Student: The target is a bacterial SCP orthologue domain-containing protein from the Terrabacteria group: MARAKIPDEVGGPATRAAVAGGADRETTATAVRYLLQLLAERAPGNTVEVRVPPFGAVQCIPGPRHTRGTPPNVIETDAATWLSLASGGTTWEEGVASGRIHASGQRASLEGLVPLRY

The starting binder is a nanobody: EVQLLESGGGEVQPGGSLRLSCAASGFTFSKAWMSWYRQAPGKQREWVSVILDTNRPYYAESVKGRFTISRDNAKNTLYLQMSSLRAEDTAVYYCAREDFLYFVGGEISWGQGTLVTVKP

How does it sit on the target?

Tutor: It has no reliable predicted placement. Every structure and outcome here comes from computation, not from an assay. Residues are numbered sequentially along each chain, not by an antibody scheme, and substitutions are always in the binder.

Student: Would you expect Glu98→Asp and Leu101→Phe, both in CDR3, to destabilise the complex?

Tutor: No, it is likely stabilised, and this becomes the incumbent, our best design so far. A defined pose appears, although Phe101 only grazes target Arg3 and Asp98 has no lasting contact, so their own interactions hardly explain the gain.

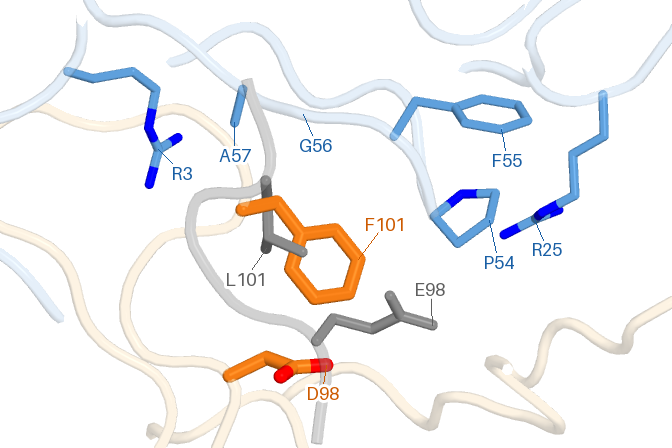
Leu101→Phe and Glu98→Asp, with old side chains gray, new ones orange, and target residues including Arg3, Phe55 and Gly56 blue. Throughout, dashed lines are the polar contacts of just the one model drawn; the description keeps to bonds found in a majority of the models.

Student: Do Asp53→Glu, Asp98→Glu and Phe101→Leu improve recognition of the target?

Tutor: No, predicted recognition worsens, and the incumbent stays. This round undoes both earlier substitutions and lengthens the CDR2 acid that forms a salt bridge with target Arg51. The pose becomes uncertain again.

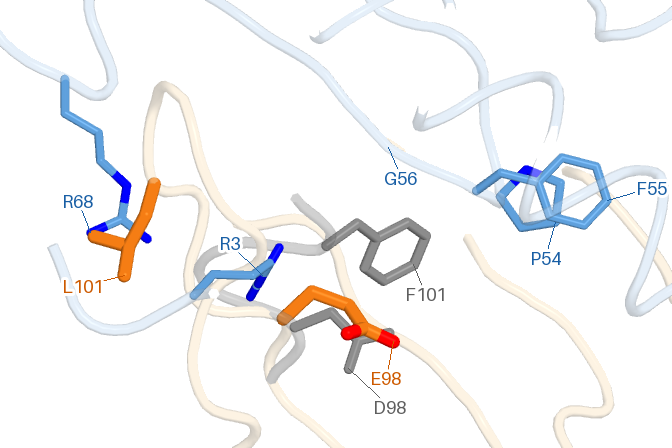
Phe101→Leu and Asp98→Glu laid onto the earlier pose, with target Arg3, Pro54 and Phe55.

Student: Do Thr54→Glu, Phe100→Gly, Val104→Ile and Glu107→Thr make a better or a worse binder?

Tutor: A better one, as modelled, and all four carry forward. Glu54 turns a faint contact with target Arg51 into a salt bridge, though it lies near the like-charged target Glu76. Where Phe100 brushes target Arg3, Gly100 makes a backbone hydrogen bond with target Ala57, perhaps because the loop can approach more closely. Thr107 meets target Met1, while Ile104 finds no steady partner.

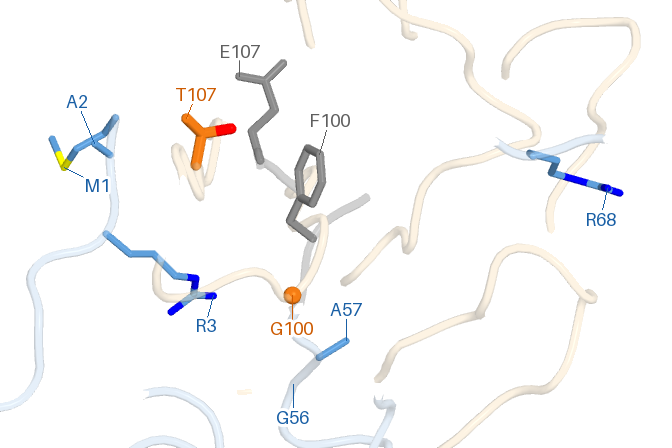
Phe100→Gly and Glu107→Thr, with target Met1, Arg3 and Ala57.

Student: Which way do Tyr58→Asp, Phe101→Pro and Tyr102→Asp shift affinity?

Tutor: Predicted affinity drops sharply, and no dependable pose remains. In the incumbent, Tyr58 rests on target Pro53 and Pro54, Phe101 on target Glu49 and Ala57 to Gln59, and Tyr102 on target Arg3, Arg33 and Gly56. Removing all three rings probably sacrifices too much packing.

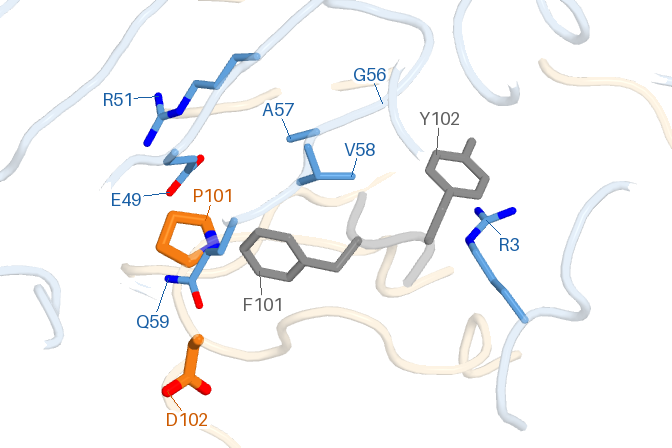
Phe101→Pro and Tyr102→Asp laid onto the earlier pose, with target Arg3, Glu49 and Val58.

Student: How do Arg56→Lys, Phe101→Lys, Phe103→Ala and Gly106→Phe change binding?

Tutor: They greatly erode predicted binding. The pose shifts, though Lys56 preserves the salt bridge to target Glu76. Lys101 replaces aromatic packing with a backbone hydrogen bond and a possibly repulsive charge beside target Arg51. Ala103 gives up the ring that lies against target Ala40 and Glu41.

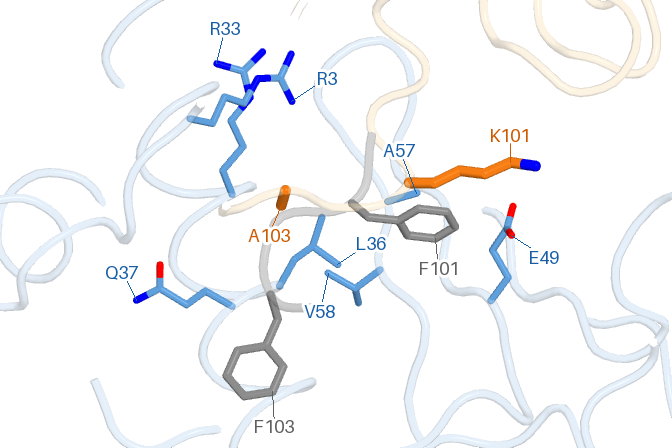
Phe101→Lys and Phe103→Ala, with target Glu49, Ala57 and Val58.

Student: Would Arg56→Asn and Ile108→Val destabilise the complex?

Tutor: Yes, it is likely much less stable, with no clear pose. Neutral asparagine cannot reproduce the salt bridge from Arg56 to target Glu76. Ile108 bonds to target Met1 through its backbone, which valine also has, so the lost charge is the more plausible cause, though it is not isolated.

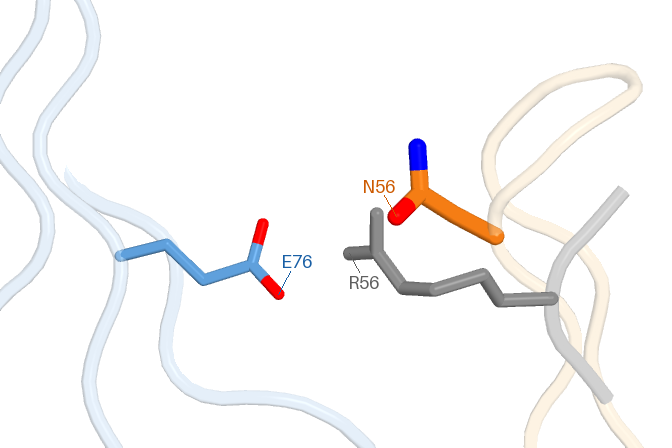
Arg56→Asn, with target Glu76.

Student: Do Asp53→Glu and Gly100→Phe confer improved recognition?

Tutor: No, modelled recognition is far worse, and the placement becomes unreliable. The longer acid may fit the salt bridge with target Arg51 poorly, while a ring at 100 may disturb the loop where Gly100 bonds to the backbone of target Ala57.

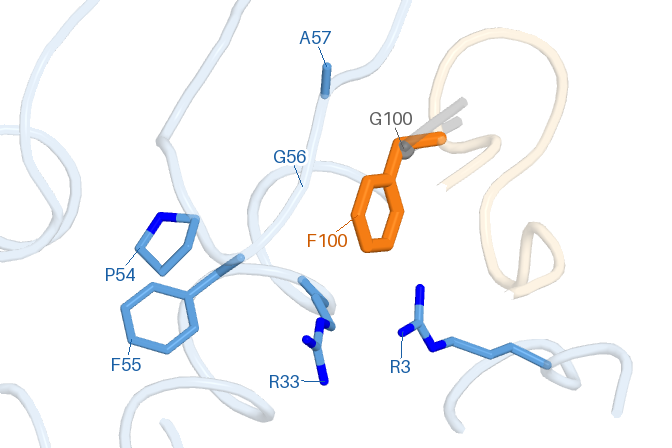
Gly100→Phe, with target Phe55, Gly56 and Ala57.

Student: Is the binder better or worse with Asp98→Glu, Gly100→Phe and Thr107→Glu?

Tutor: Worse, by prediction. Glu98 keeps the salt bridge that Asp98 now makes with target Arg3, and Glu107 still touches target Met1. However, Phe100 leans on target Ala57 without the backbone hydrogen bond, and neighbouring Phe101 loses target Val58. That suggests a poorer fit of CDR3 against this strand.

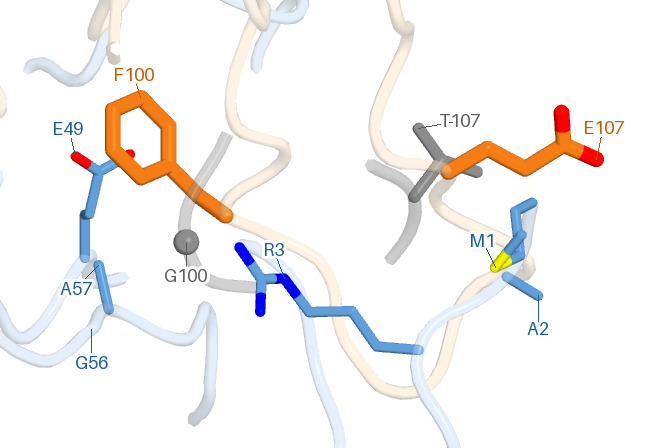
Gly100→Phe and Thr107→Glu, with target Met1, Ala2 and Ala57.

Student: Predict how Phe101→Arg and Thr107→Glu shift affinity.

Tutor: Downward; affinity likely falls a long way, and the pose is unresolved. Arginine puts a flexible, charged chain where the ring covers target Glu49 and Ala57 to Gln59. Glu107 is compatible with a defined pose in the previous round, so suspicion falls mainly on Arg101.

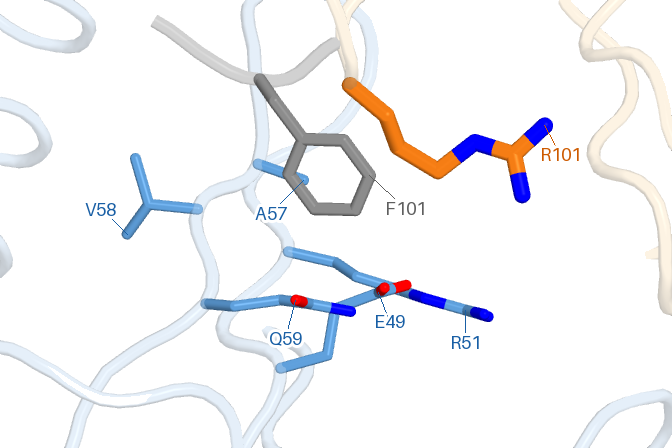
Phe101→Arg, with target Glu49, Arg51, Ala57, Val58 and Gln59.

Student: What do Tyr58→Trp, Gly100→Ile and Tyr102→Gln do to binding?

Tutor: They leave predicted binding about as it is, so the incumbent stays. In a shifted pose, Trp58 spans target Pro53 and Glu76 to Asp78, hydrogen-bonding to Glu76. Ile100 retains the backbone bond to target Ala57, so that bond does not require glycine. Of the tyrosine's partners, Gln102 keeps only target Arg3. Gains and losses may cancel.

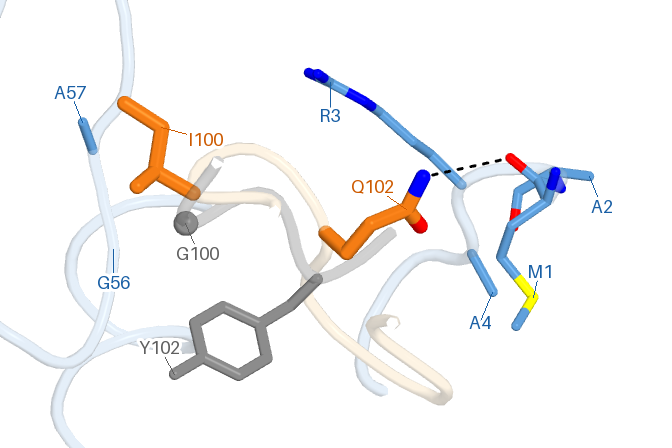
Tyr102→Gln and Gly100→Ile, the old binder laid onto the new pose, with target Arg3, Gly56 and Ala57.

Student: Would you expect Trp33→Arg, Tyr58→His and Ile108→Phe to destabilise the complex?

Tutor: Yes, the predicted destabilisation is large, leaving no trustworthy pose. Trp33 in CDR1 lies against target Arg51, Pro53, Gly56 and Ala57, and arginine there would swap a broad ring for a charge that may repel Arg51. His58 also offers less surface to target Pro53 and Pro54.

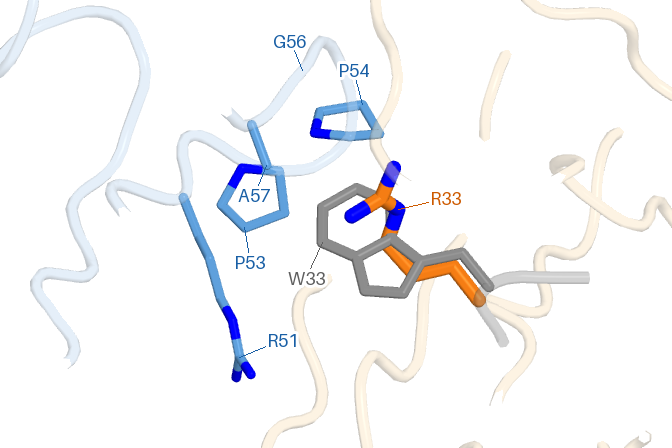
Trp33→Arg, with target Arg51, Pro53, Gly56 and Ala57.

Student: Does recognition improve with Phe101→Gly and Ile104→Leu?

Tutor: No, computed recognition worsens greatly. The binder shifts, and Leu104 reaches target Arg33, Leu36, Gln37 and Val58, whereas Ile104 has no steady contact. That apparently cannot offset losing the Phe101 ring, the Asp98 salt bridge to target Arg3 and the Gly100 bond to target Ala57.

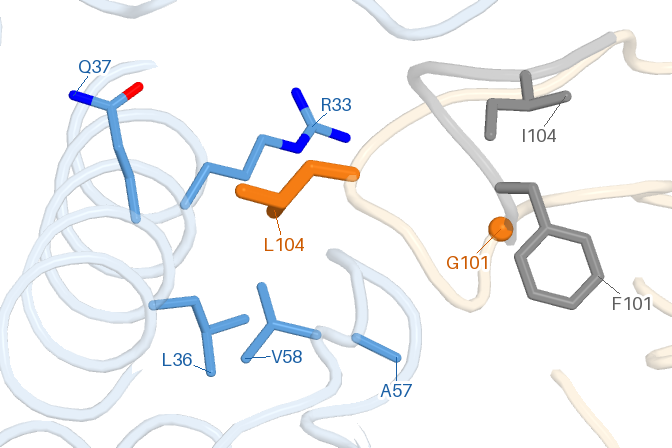
Phe101→Gly and Ile104→Leu, the old binder laid onto the new pose, with target Arg33, Leu36 and Val58.

Student: Do Phe101→Asp and Gly106→Val give a better or a worse binder?

Tutor: A far worse one in the prediction, with no settled placement. Aspartate would replace the ring's packing with a negative charge near target Glu49. Valine may also restrict the loop where Gly106 hydrogen-bonds to the backbone of target Arg3.

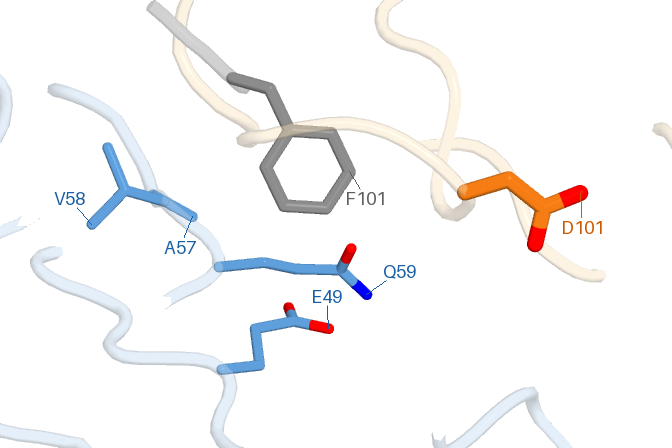
Phe101→Asp laid onto the earlier pose, with target Glu49, Ala57, Val58 and Gln59.

Student: In which direction do Trp33→Tyr, Arg56→Met, Phe101→Pro and Tyr102→Phe move affinity?

Tutor: Expected affinity falls steeply, and the pose is uncertain. Tyr33 is a smaller ring, Met56 cannot form a salt bridge with target Glu76, Pro101 removes an aromatic surface, and Phe102 may lose the tyrosine's hydrogen bond to the backbone of target Phe55. Any of these could contribute.

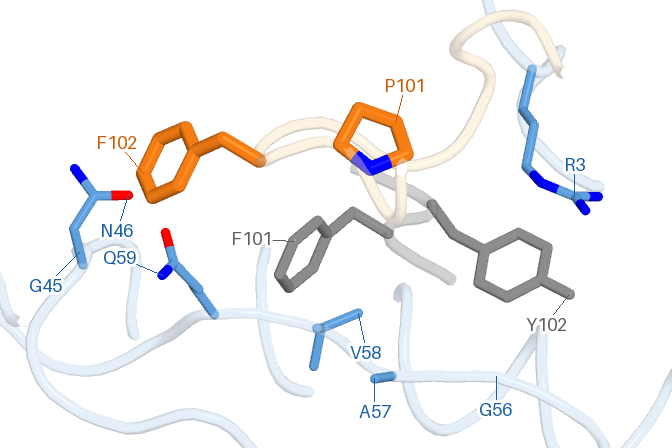
Tyr102→Phe and Phe101→Pro laid onto the earlier pose, with target Arg3, Gly56 and Val58.

Student: Explain briefly how Asp98→Asn and Tyr102→Ile change binding.

Tutor: They severely weaken modelled binding, and no clear pose survives. Asn98 lacks the charge that pairs with target Arg3, and Ile102 lacks the ring lying against that same arginine. Loosening both contacts together may unsettle CDR3.

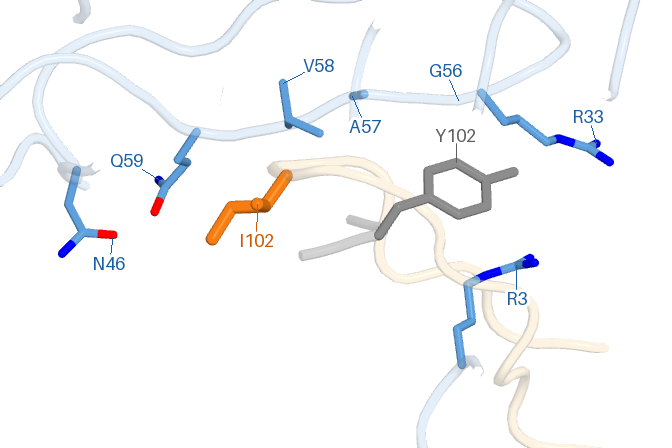
Tyr102→Ile laid onto the earlier pose, with target Arg3, Arg33 and Gly56.

Student: Would Glu54→Ser and Ile108→Arg destabilise the complex?

Tutor: No, it is likely stabilised, and this is the new incumbent. Ser54 gives up the salt bridge to target Arg51 but hydrogen-bonds to target Glu76, plausibly relieving repulsion between the acids. As the pose shifts, binder Leu52 meets target Glu76 and binder Arg56 meets target His102, while Asp98 and Gly106 lose their bonds to target Arg3. Arg108 loses the backbone bond to target Met1 and sits near the like-charged target Arg33, which offers no obvious benefit.

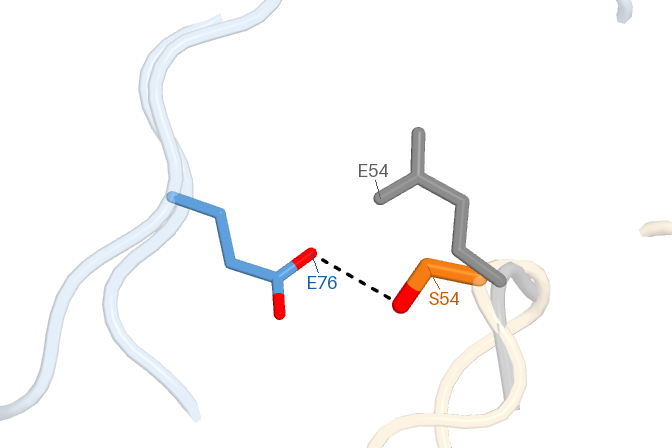
Glu54→Ser, the old binder laid onto the new pose, with target Glu76.

Student: Do Leu52→Phe, Gly100→Ser and Tyr102→Gly improve recognition?

Tutor: Yes, predicted recognition improves, and all three join the incumbent. Phe52 keeps the leucine's contacts with target Pro53 and Glu76 and adds target Arg51. Ser100 only skims target Phe55 to Ala57. Tyr102 hardly touches target Arg3 by now, whereas Gly102 hydrogen-bonds to it through the backbone. The pose moves, costing Ser54 its hydrogen bond but bringing binder Trp47 and Phe101 onto target Pro53, so better aromatic packing may explain the gain.

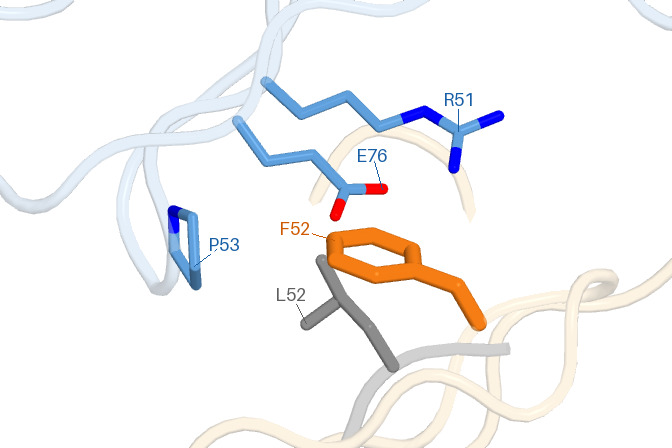
Leu52→Phe, with target Arg51, Pro53 and Glu76.

Student: Is the binder better or worse after Phe52→Leu and Ser100→Phe?

Tutor: Much worse, as predicted. Leu52 no longer reaches target Arg51, and Phe100 presses on target Gly56. In the altered pose, binder Trp47 and Phe101 leave target Pro53, and binder Trp33 leaves target Glu49. The smaller side chain at 52, the larger one at 100, or both could be responsible.

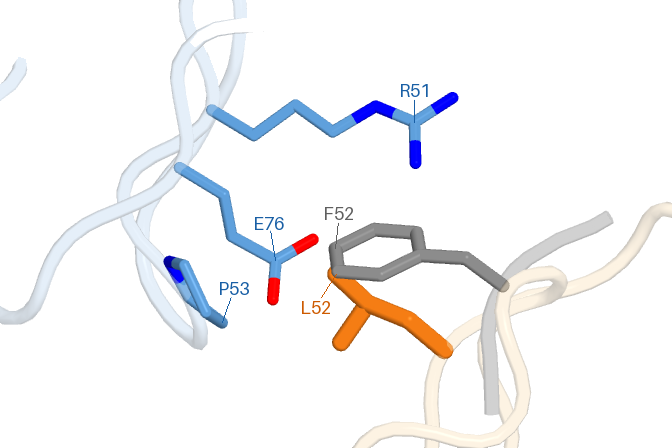
Phe52→Leu, with target Arg51, Pro53 and Glu76.

Student: Which design is best overall?

Tutor: The incumbent from round seventeen: EVQLLESGGGEVQPGGSLRLSCAASGFTFSKAWMSWYRQAPGKQREWVSVIFDSNRPYYAESVKGRFTISRDNAKNTLYLQMSSLRAEDTAVYYCARDDSFGFIGGTRSWGQGTLVTVKP

It carries Leu52→Phe, Thr54→Ser, Glu98→Asp, Phe100→Ser, Leu101→Phe, Tyr102→Gly, Val104→Ile, Glu107→Thr and Ile108→Arg. It is predicted to be far better than the start, with a confidently modelled interface.

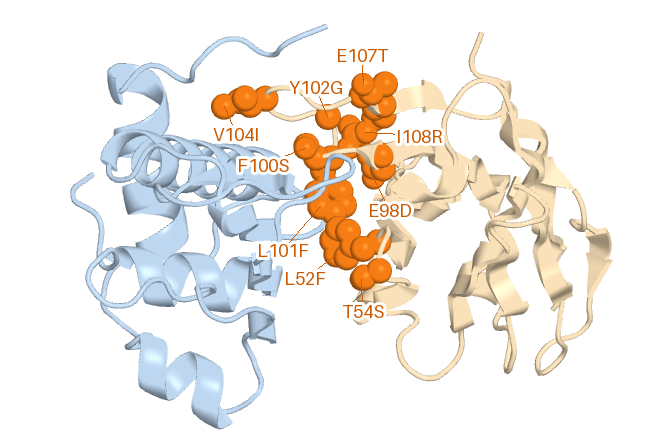
The whole final complex, with the target pale blue, the binder pale orange, and side chains that differ from the start as orange spheres.

Student: What does this target want from a binder?

Tutor: The predictions favor aromatic side chains around the target stretch from Glu49 to Ala57. Binder Trp33 covers target Glu49, Arg51 and Ala57, while binder Trp47, Phe52, Tyr58 and Phe101 gather around target Pro53. Binder Phe103 lies against target Arg3, Arg33 and Gly56. They also favor complementary charges in CDR2: a short acid at 53 for target Arg51, and arginine at 56 for target Glu76 and His102.

Small neutral residues appear to suit binder positions 54 and 100, although isoleucine is tolerated at 100 in one combination. Position 102 seems to depend on the pose, and ends up bonding through its backbone alone.

Designs fare worse in the predictions when they replace Phe101, Trp33, Asp53 or Arg56, or restore phenylalanine at 100, so those are the changes to avoid. Because every round combines substitutions, each preference at a single position remains an inference.